Biochemist: The target is a His-Me finger endonuclease beta4-alpha2 domain-containing protein from the Patescibacteria group: MTKSSNKFVVAKKDIVAPQEIMVEKGDIGVIKSENKNHASIFFIRIWKQVELGVDDFEVIDVRKTGDGFSKKICNVCHKLKKTKEFAKNQNAINNRSVRRPSCKDCRIKMEGAGISRTDRIKWLKEKPVNEPFVCPICKKRTIAGVTSKVVLEHDHHTGKPGGWICDSCNTGIGRFKDDVELLKSAIEFLKKSY

The starting binder is a nanobody, numbered sequentially along its chain: QVQLQESGGGLVQAGGSLRLSCAASGNTSDIRVMGWYRQAPGKEREFVAGISDDYTQYADSVKGRFTISRDNAKNTVYLQMNSLKPEDTAVYYCAAYLRLSRKFYWGQGTQVTVSS

Computed backbone of the complex, before any changes:
């Protein structure tokens, strides 16, 4: 049996809420209760329930958002944005216009500090190419540039390079947002689950 | 990061008026909303008025008496407080909500005292 669908809304304006909570224009939320004049809305970005007047929000159909529509919801900030604010994924199958799930603004924030030009030049001279290479993370033994793609890892907060690692490990660290605490959570999960 | 400087507080008789100013400096292009809060002794800090590009917002207790305005060229907000009551006595804080950090930044406050 299907449950009644959640009723989604978008904030129409910036609203200062009690206890110094800000609802930003474009914030996506779910109605928890409502009457003629007000609704209690749980906003995803702030993870809080806020009461708004009916003129402060608009009901939306979230199924009419995404790559095939003019508007898309960012999976990081959970704001309704123009679909053009999402970068195209050039590796999409059949060259269809598939856009990234997070908006350009959020992707810039997640990329953080880049490697300095001085550091990049210094480290590139030491890049392993066509030689035996052991990834310091996964310990896999490969021929760099032949049986493994080797990339320069760096701290996204400082831009400081940490060393050459295999592409798979760099991608894996990135899935945990380069966050040591998230990696610790994964370790704890594995210990408890098995 | 943003720095906020309030001015214009003081002592005034009930029924009088004051105009508060708050000048912002630093990363002012990142300011999304500016406004005023107040805190009376023994009470929680409460919202008074706010201003963004789209509209103004007022607490019910000050509607019709207080007016918030902004001079974008000077990165300054003003609070015109008319028909002041002893209940308006508080430390008034300028606040800014920044888009990127999504945090409130505060001035040091200015005392407003309304004598009966």
């Amino acid at each position: 049996m299907t449950k009644s669908s959640n009723k989604f809304v978008v904030a129409k304006k910036d609203i200062v809420a009690p206890q110094e909570i800000m609802v930003e224009k474009g914030d996506i939320g779910v109605i928890k209760s409502e009457n003629k004049n007000h609704a209690s809305i749980f906003f995803i970005r702030i993870w809080k329930q806020v009461e708004l007047g009916v003129d402060d929000f608009e009901v939306i159909d979230v199924r009419k958002t995404g790559d095939g529509f003019s508007k898309k919801i960012c999976n990081v900030c959970h704001k309704l944005k123009k679909t053009k604010e999402f970068a195209k994924n050039q590796n999409a199958i059949n060259n269809r216009s598939v856009r990234r799930p997070s908006c350009k603004d959020c992707r810039i924030k997640m990329e953080g500090a880049g490697i300095s030009r001085t550091d990049r030049i210094k480290w590139l001279k030491e890049k392993p190419v066509n030689e035996p290479f052991v990834c310091p993370i996964c310990k896999k033994r490969t021929i760099a540039g032949v049986t493994s793609k080797v990339v320069l890892e760096h701290d996204h907060h400082t831009g400081k390079p940490g060393g050459w690692i295999c592409d798979s490990c760099n991608t894996g660290i990135g899935r945990f947002k380069d966050d040591v605490e998230l990696l610790k959570s994964a370790i704890e999960f594995l210990k408890k689950s098995y | 990061q943003v720095q906020l400087q309030e001015s214009g507080g003081g002592l005034v008789q009930a029924g009088g008026s004051l105009r508060l100013s708050c000048a912002a400096s630093g990363n002012t292009s990142d300011i999304r909303v500016m406004g005023w809060y107040r805190q009376a002794p023994g009470k929680e800090r409460e919202f008074v008025a706010g201003i963004s590009d789209d509209y103004t917002q007022y607490a019910d207790s000050v509607k019709g008496r207080f007016t918030i305005s902004r001079d974008n060229a000077k990165n300054t907000v003003y609070l015109q407080m008319n028909s002041l009551k002893p209940e308006d006595t508080a430390v008034y804080y300028c606040a800014a909500y920044l888009r990127l950090s999504r945090k409130f930044y505060w001035g040091q406050g200015t005392q407003v005292t309304v004598s009966s």

Where do they meet?

Structural biologist: The site spans target strand residues I15, V16, E20, M22 and K79, loop residues K13, D14, E24, K25, R45 and C77, and K109 in a helix. It offers hydrophobic side chains amid charges of both signs. Every structure and every change in binding here is a prediction, not a measurement.

Biochemist: The first trial is R102Q, in the binder's CDR3. Does it enhance affinity, reduce it or leave it alone?

Structural biologist: It is predicted to be affinity-neutral, so the starting design remains the current lead. The arginine forms a salt bridge with target E24 and rests against target R45, but sits near the positive charges of R45, K79 and K109. Glutamine gives up the bridge, escapes that repulsion and hydrogen-bonds to R45. The losses and gains plausibly cancel.

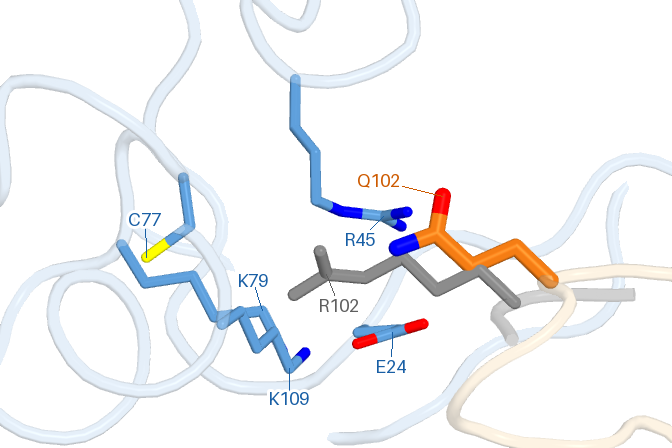
R102Q beside target E24, R45, C77, K79 and K109, with the old side chain gray, the new one orange and target residues blue. The close-ups each come from a single predicted structure, whose polar contacts are dashed; some don't hold up in repeat predictions, and the text doesn't count them.

Biochemist: Is Y55G, in CDR2, bad news for binding?

Structural biologist: Neither good nor bad in the prediction, and it is not kept. The tyrosine lies against target K13, D14 and I15 and hydrogen-bonds to the D14 backbone. Glycine makes no lasting contact, while binder D54 settles against K13, near the like charge of D14. Despite its contacts, the ring seems dispensable.

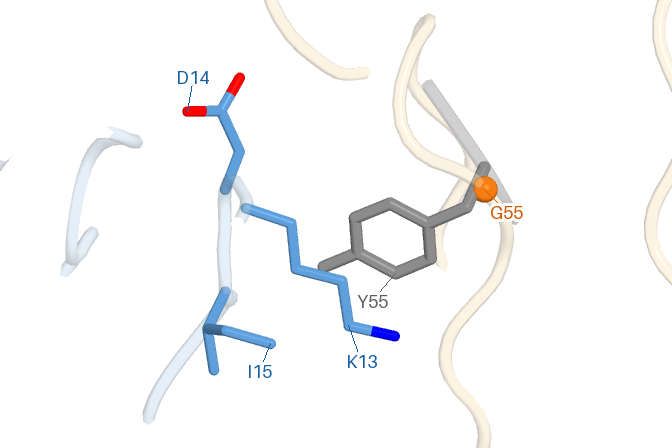
Y55G with target K13, D14 and I15.

Biochemist: How do R32K in CDR1 and Y97R in CDR3 together affect affinity?

Structural biologist: Predicted affinity falls sharply, and the pair is dropped. In the current lead, binder R32 forms salt bridges with target D14 and E24, while Y97 lies against M22 and E24 and hydrogen-bonds to E24. The variant has no reliable docked position, so its contacts cannot be read, and this trial cannot divide the blame between the substitutions.

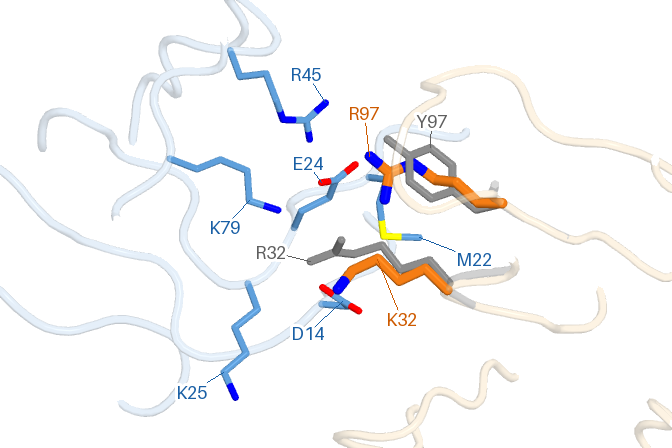
R32K and Y97R laid onto the earlier design's pose, with target D14, M22, E24, K25, R45 and K79.

Biochemist: How would you classify R99E, a charge reversal in CDR3?

Structural biologist: As neutral for predicted affinity, so R99 stays. Neither side chain holds a contact with the target. Elsewhere, binder V33 leaves target D14 and binder D54 loses its salt bridge to target K25, apparently at little cost.

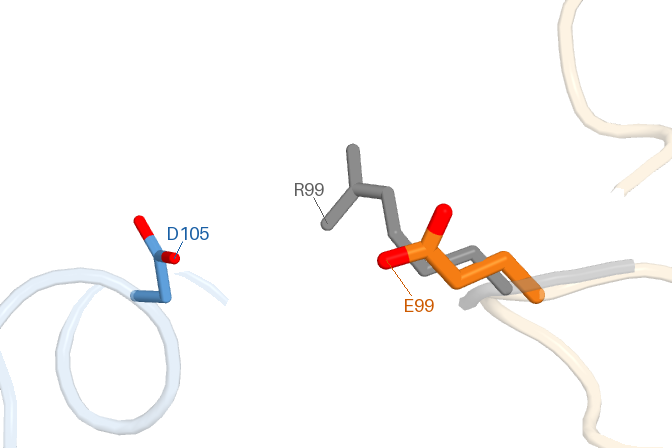
R99E with target D105.

Biochemist: Does R102V hurt binding?

Structural biologist: Yes, the predicted loss is large, and the arginine stays. Its bridge to target E24 and contact with R45 give way to a complex that cannot be modelled with confidence. Since glutamine is tolerated, losing the charge is unlikely to be the whole explanation. The position may need a long, polar side chain, and valine is short, branched and unable to hydrogen-bond through its side chain.

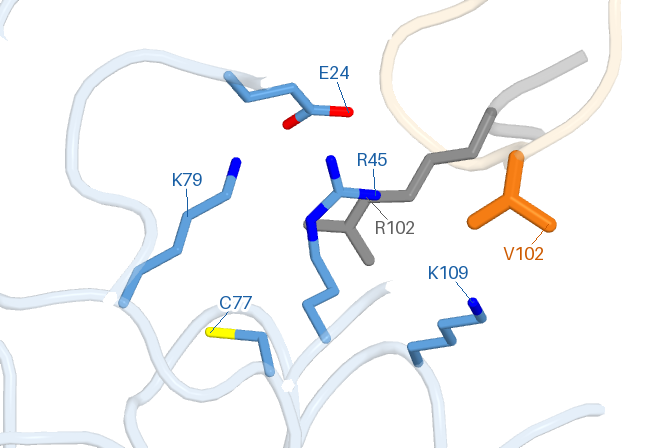
R102V with target E24, R45, C77, K79 and K109.

Biochemist: What is the effect of S52G in CDR2 together with L100D in CDR3?

Structural biologist: Predicted affinity increases, and this becomes the current lead. Binder S52 only grazes target D14, and glycine has no settled contact. Position 100 just brushes target K109 as either leucine or aspartate. Nearby, binder R102 now nestles against target E24, while binder V33 leaves D14 and Y55 leaves K13. An acid may suit the positive surroundings, but the contacts do not explain the gain, and neither substitution can claim it alone.

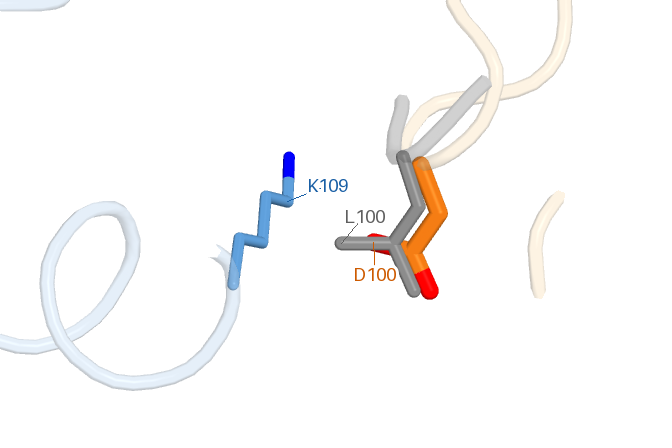
L100D, one of the trial's two substitutions, with target K109.

Biochemist: Which category does Y55S fall into?

Structural biologist: Affinity-enhancing, by prediction, and it joins the current lead. The tyrosine at this stage rests on target D14 and I15 and hydrogen-bonds to the V16 backbone. Serine only skims K13 and D14, but binder V33 regains D14 and binder Q57 now reaches I15. Removing the ring may let its neighbours seat better. Glycine brought no gain in the starting design, though, so either serine itself or the intervening substitutions probably matter too.

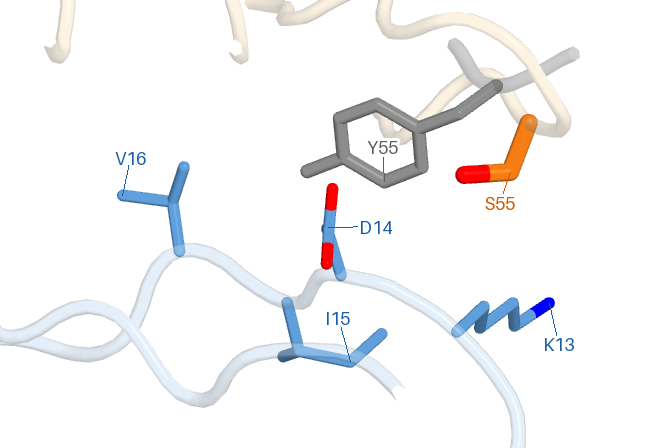
Y55S with target K13, D14, I15 and V16.

Biochemist: Is Q57I, also in CDR2, a setback for binding?

Structural biologist: Yes, binding is predicted to weaken, so Q57 stays. The glutamine lies along target I15 and V16 and hydrogen-bonds to the V16 backbone. Isoleucine keeps only the I15 contact. A hydrophobic side chain looks suitable beside those residues, but it cannot satisfy the strand's polar backbone, which probably accounts for the loss.

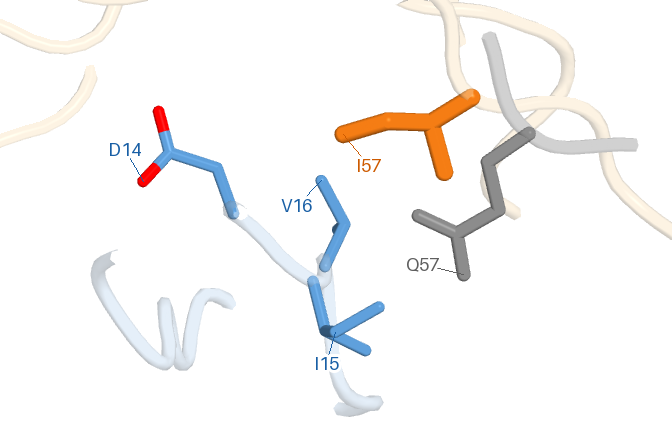
Q57I with target D14, I15 and V16.

Biochemist: What does D54N, in the same loop, do to affinity?

Structural biologist: It has no discernible predicted effect and is not carried forward. The aspartate's salt bridge to target K25 is replaced by hydrogen bonds from asparagine to target D14, including its backbone. That looks like an even exchange of polar partners.

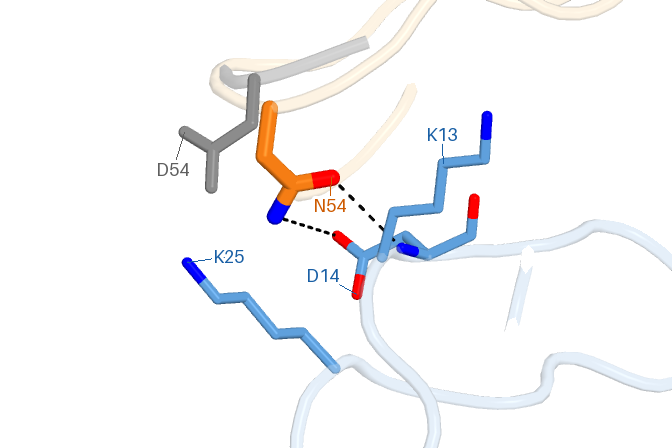
D54N with target K13, D14 and K25.

Biochemist: How would you categorise F104W, in CDR3?

Structural biologist: It is predicted to enhance affinity and enters the current lead. Phenylalanine covers target E20 and M22. Tryptophan keeps both, extends to V16 and hydrogen-bonds to the E20 backbone, while binder framework residue Y37 also comes against E20. The larger ring likely covers the hydrophobic patch more fully, and its NH offers a donor that phenylalanine lacks.

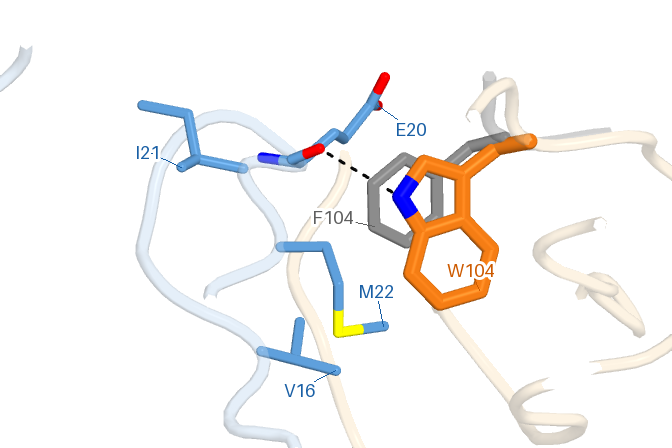
F104W with target V16, E20, I21 and M22.

Biochemist: Is Y97I bad news for binding?

Structural biologist: Yes, very bad news in the prediction, and it is discarded. Isoleucine still touches target M22 but loses tyrosine's packing and hydrogen bond with E24. The surroundings shift too: binder R32 gains target M22 and W104 gains I21, while binder V33 leaves D14 and Y37 leaves E20. Hydrophobic contact with M22 alone appears insufficient.

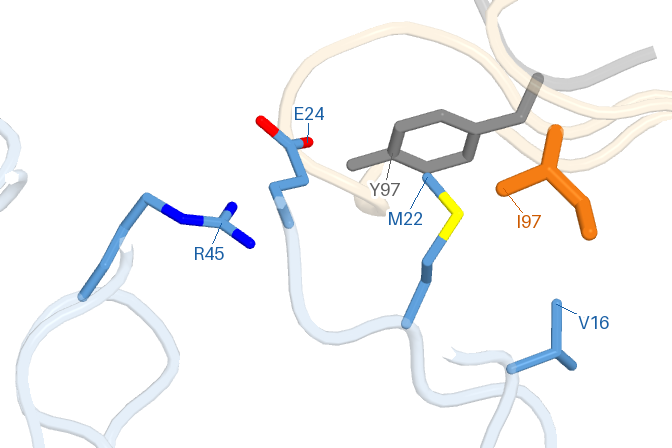
Y97I with target V16, M22, E24 and R45.

Biochemist: How does affinity respond to V33M, in CDR1?

Structural biologist: There is no clear predicted change, so the valine stays. It touches target D14 and M22, whereas methionine touches only M22. Either hydrophobic side chain seems to serve, and the D14 contact appears to matter little.

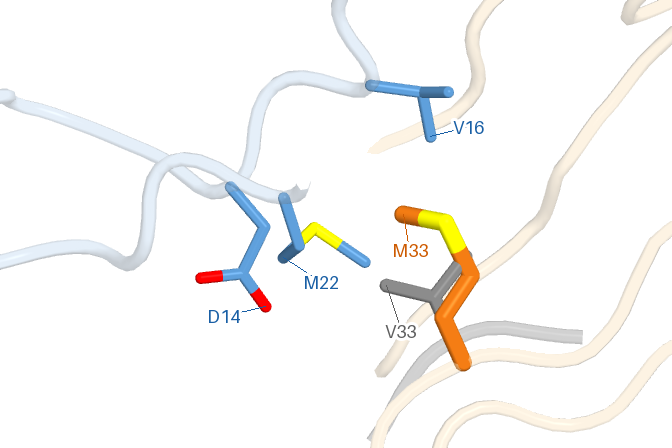
V33M with target D14, V16 and M22.

Biochemist: Where would you place S55E?

Structural biologist: Among the substitutions predicted to be neutral, and the current lead keeps its serine. Serine's light touch on target K13 and D14 becomes glutamate packing against K13, without a salt bridge. With both a base and an acid nearby, a negative charge may bring no net benefit.

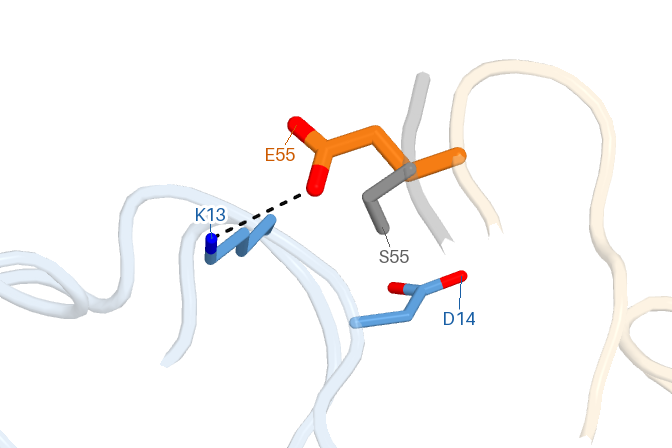
S55E with target K13 and D14.

Biochemist: Does D100S harm binding?

Structural biologist: It is predicted neither to harm nor to help, so D100 stays. Both side chains only graze target K109. This suggests that the earlier gain from S52G with L100D does not depend on a negative charge here, although it leaves open whether removing the leucine helped.

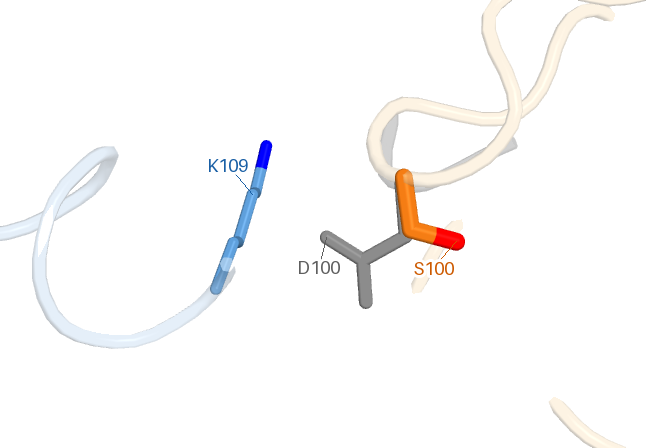
D100S with target K109.

Biochemist: What effect does Y97R have on its own?

Structural biologist: Predicted affinity drops steeply, and the tyrosine stays. Arginine keeps the contact with target M22 and replaces the hydrogen bond to E24 with a salt bridge, but brings positive charge near target R45. Binder R102 loses its own bridge and packing with E24, hydrogen-bonding to the R45 backbone instead, so the arginines may compete for one acid. Taken with Y97I, this suggests that the site favors a neutral ring spanning M22 and E24. Y97R might also explain the earlier paired loss, leaving R32K's own effect unknown.

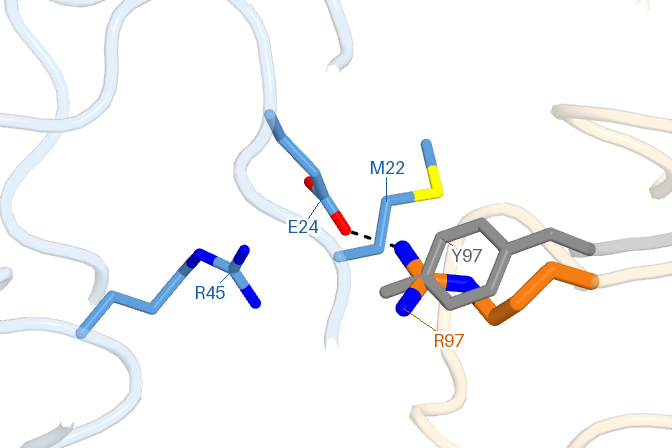
Y97R with target M22, E24 and R45.

Biochemist: Which design is best overall?

Structural biologist: The one carrying S52G, Y55S, L100D and F104W: QVQLQESGGGLVQAGGSLRLSCAASGNTSDIRVMGWYRQAPGKEREFVAGIGDDSTQYADSVKGRFTISRDNAKNTVYLQMNSLKPEDTAVYYCAAYLRDSRKWYWGQGTQVTVSS

It is predicted to bind far better than the starting design, with moderate confidence in the modelled interface.

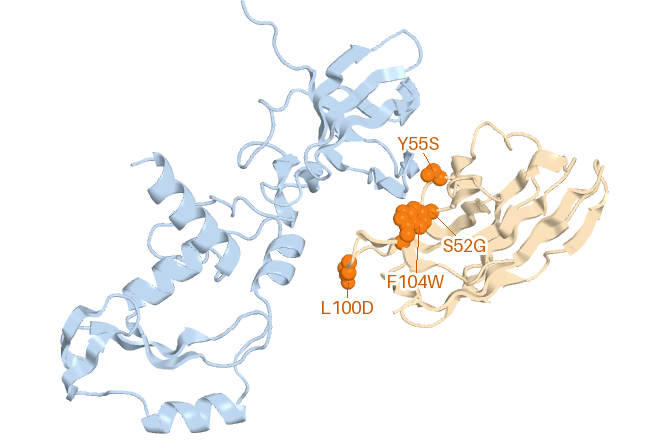
The whole final complex, with the target pale blue, the binder pale orange and side chains that differ from the start as orange spheres.

Biochemist: So what does this target want from a binder?

Structural biologist: The predictions favor aromatic cover over its hydrophobic strand residues, combined with hydrogen bonds. That means binder Y97 across target M22 and E24, and W104 over V16, E20 and M22. Binder Q57 supplies an amide for the target's V16 backbone, and position 102 does well with a long polar side chain, arginine or glutamine.

Around these, binder R32 pairs with target D14 and E24, and the binder's own framework R45 pairs with target E20, though neither is tested alone. Serine or glutamate is preferable to tyrosine at binder position 55, while positions 33, 54, 99 and 100 show some latitude.

The predictions argue against branched hydrophobic replacements at binder positions 57, 97 and 102, and against arginine at 97, where a new salt bridge comes at the expense of an existing one.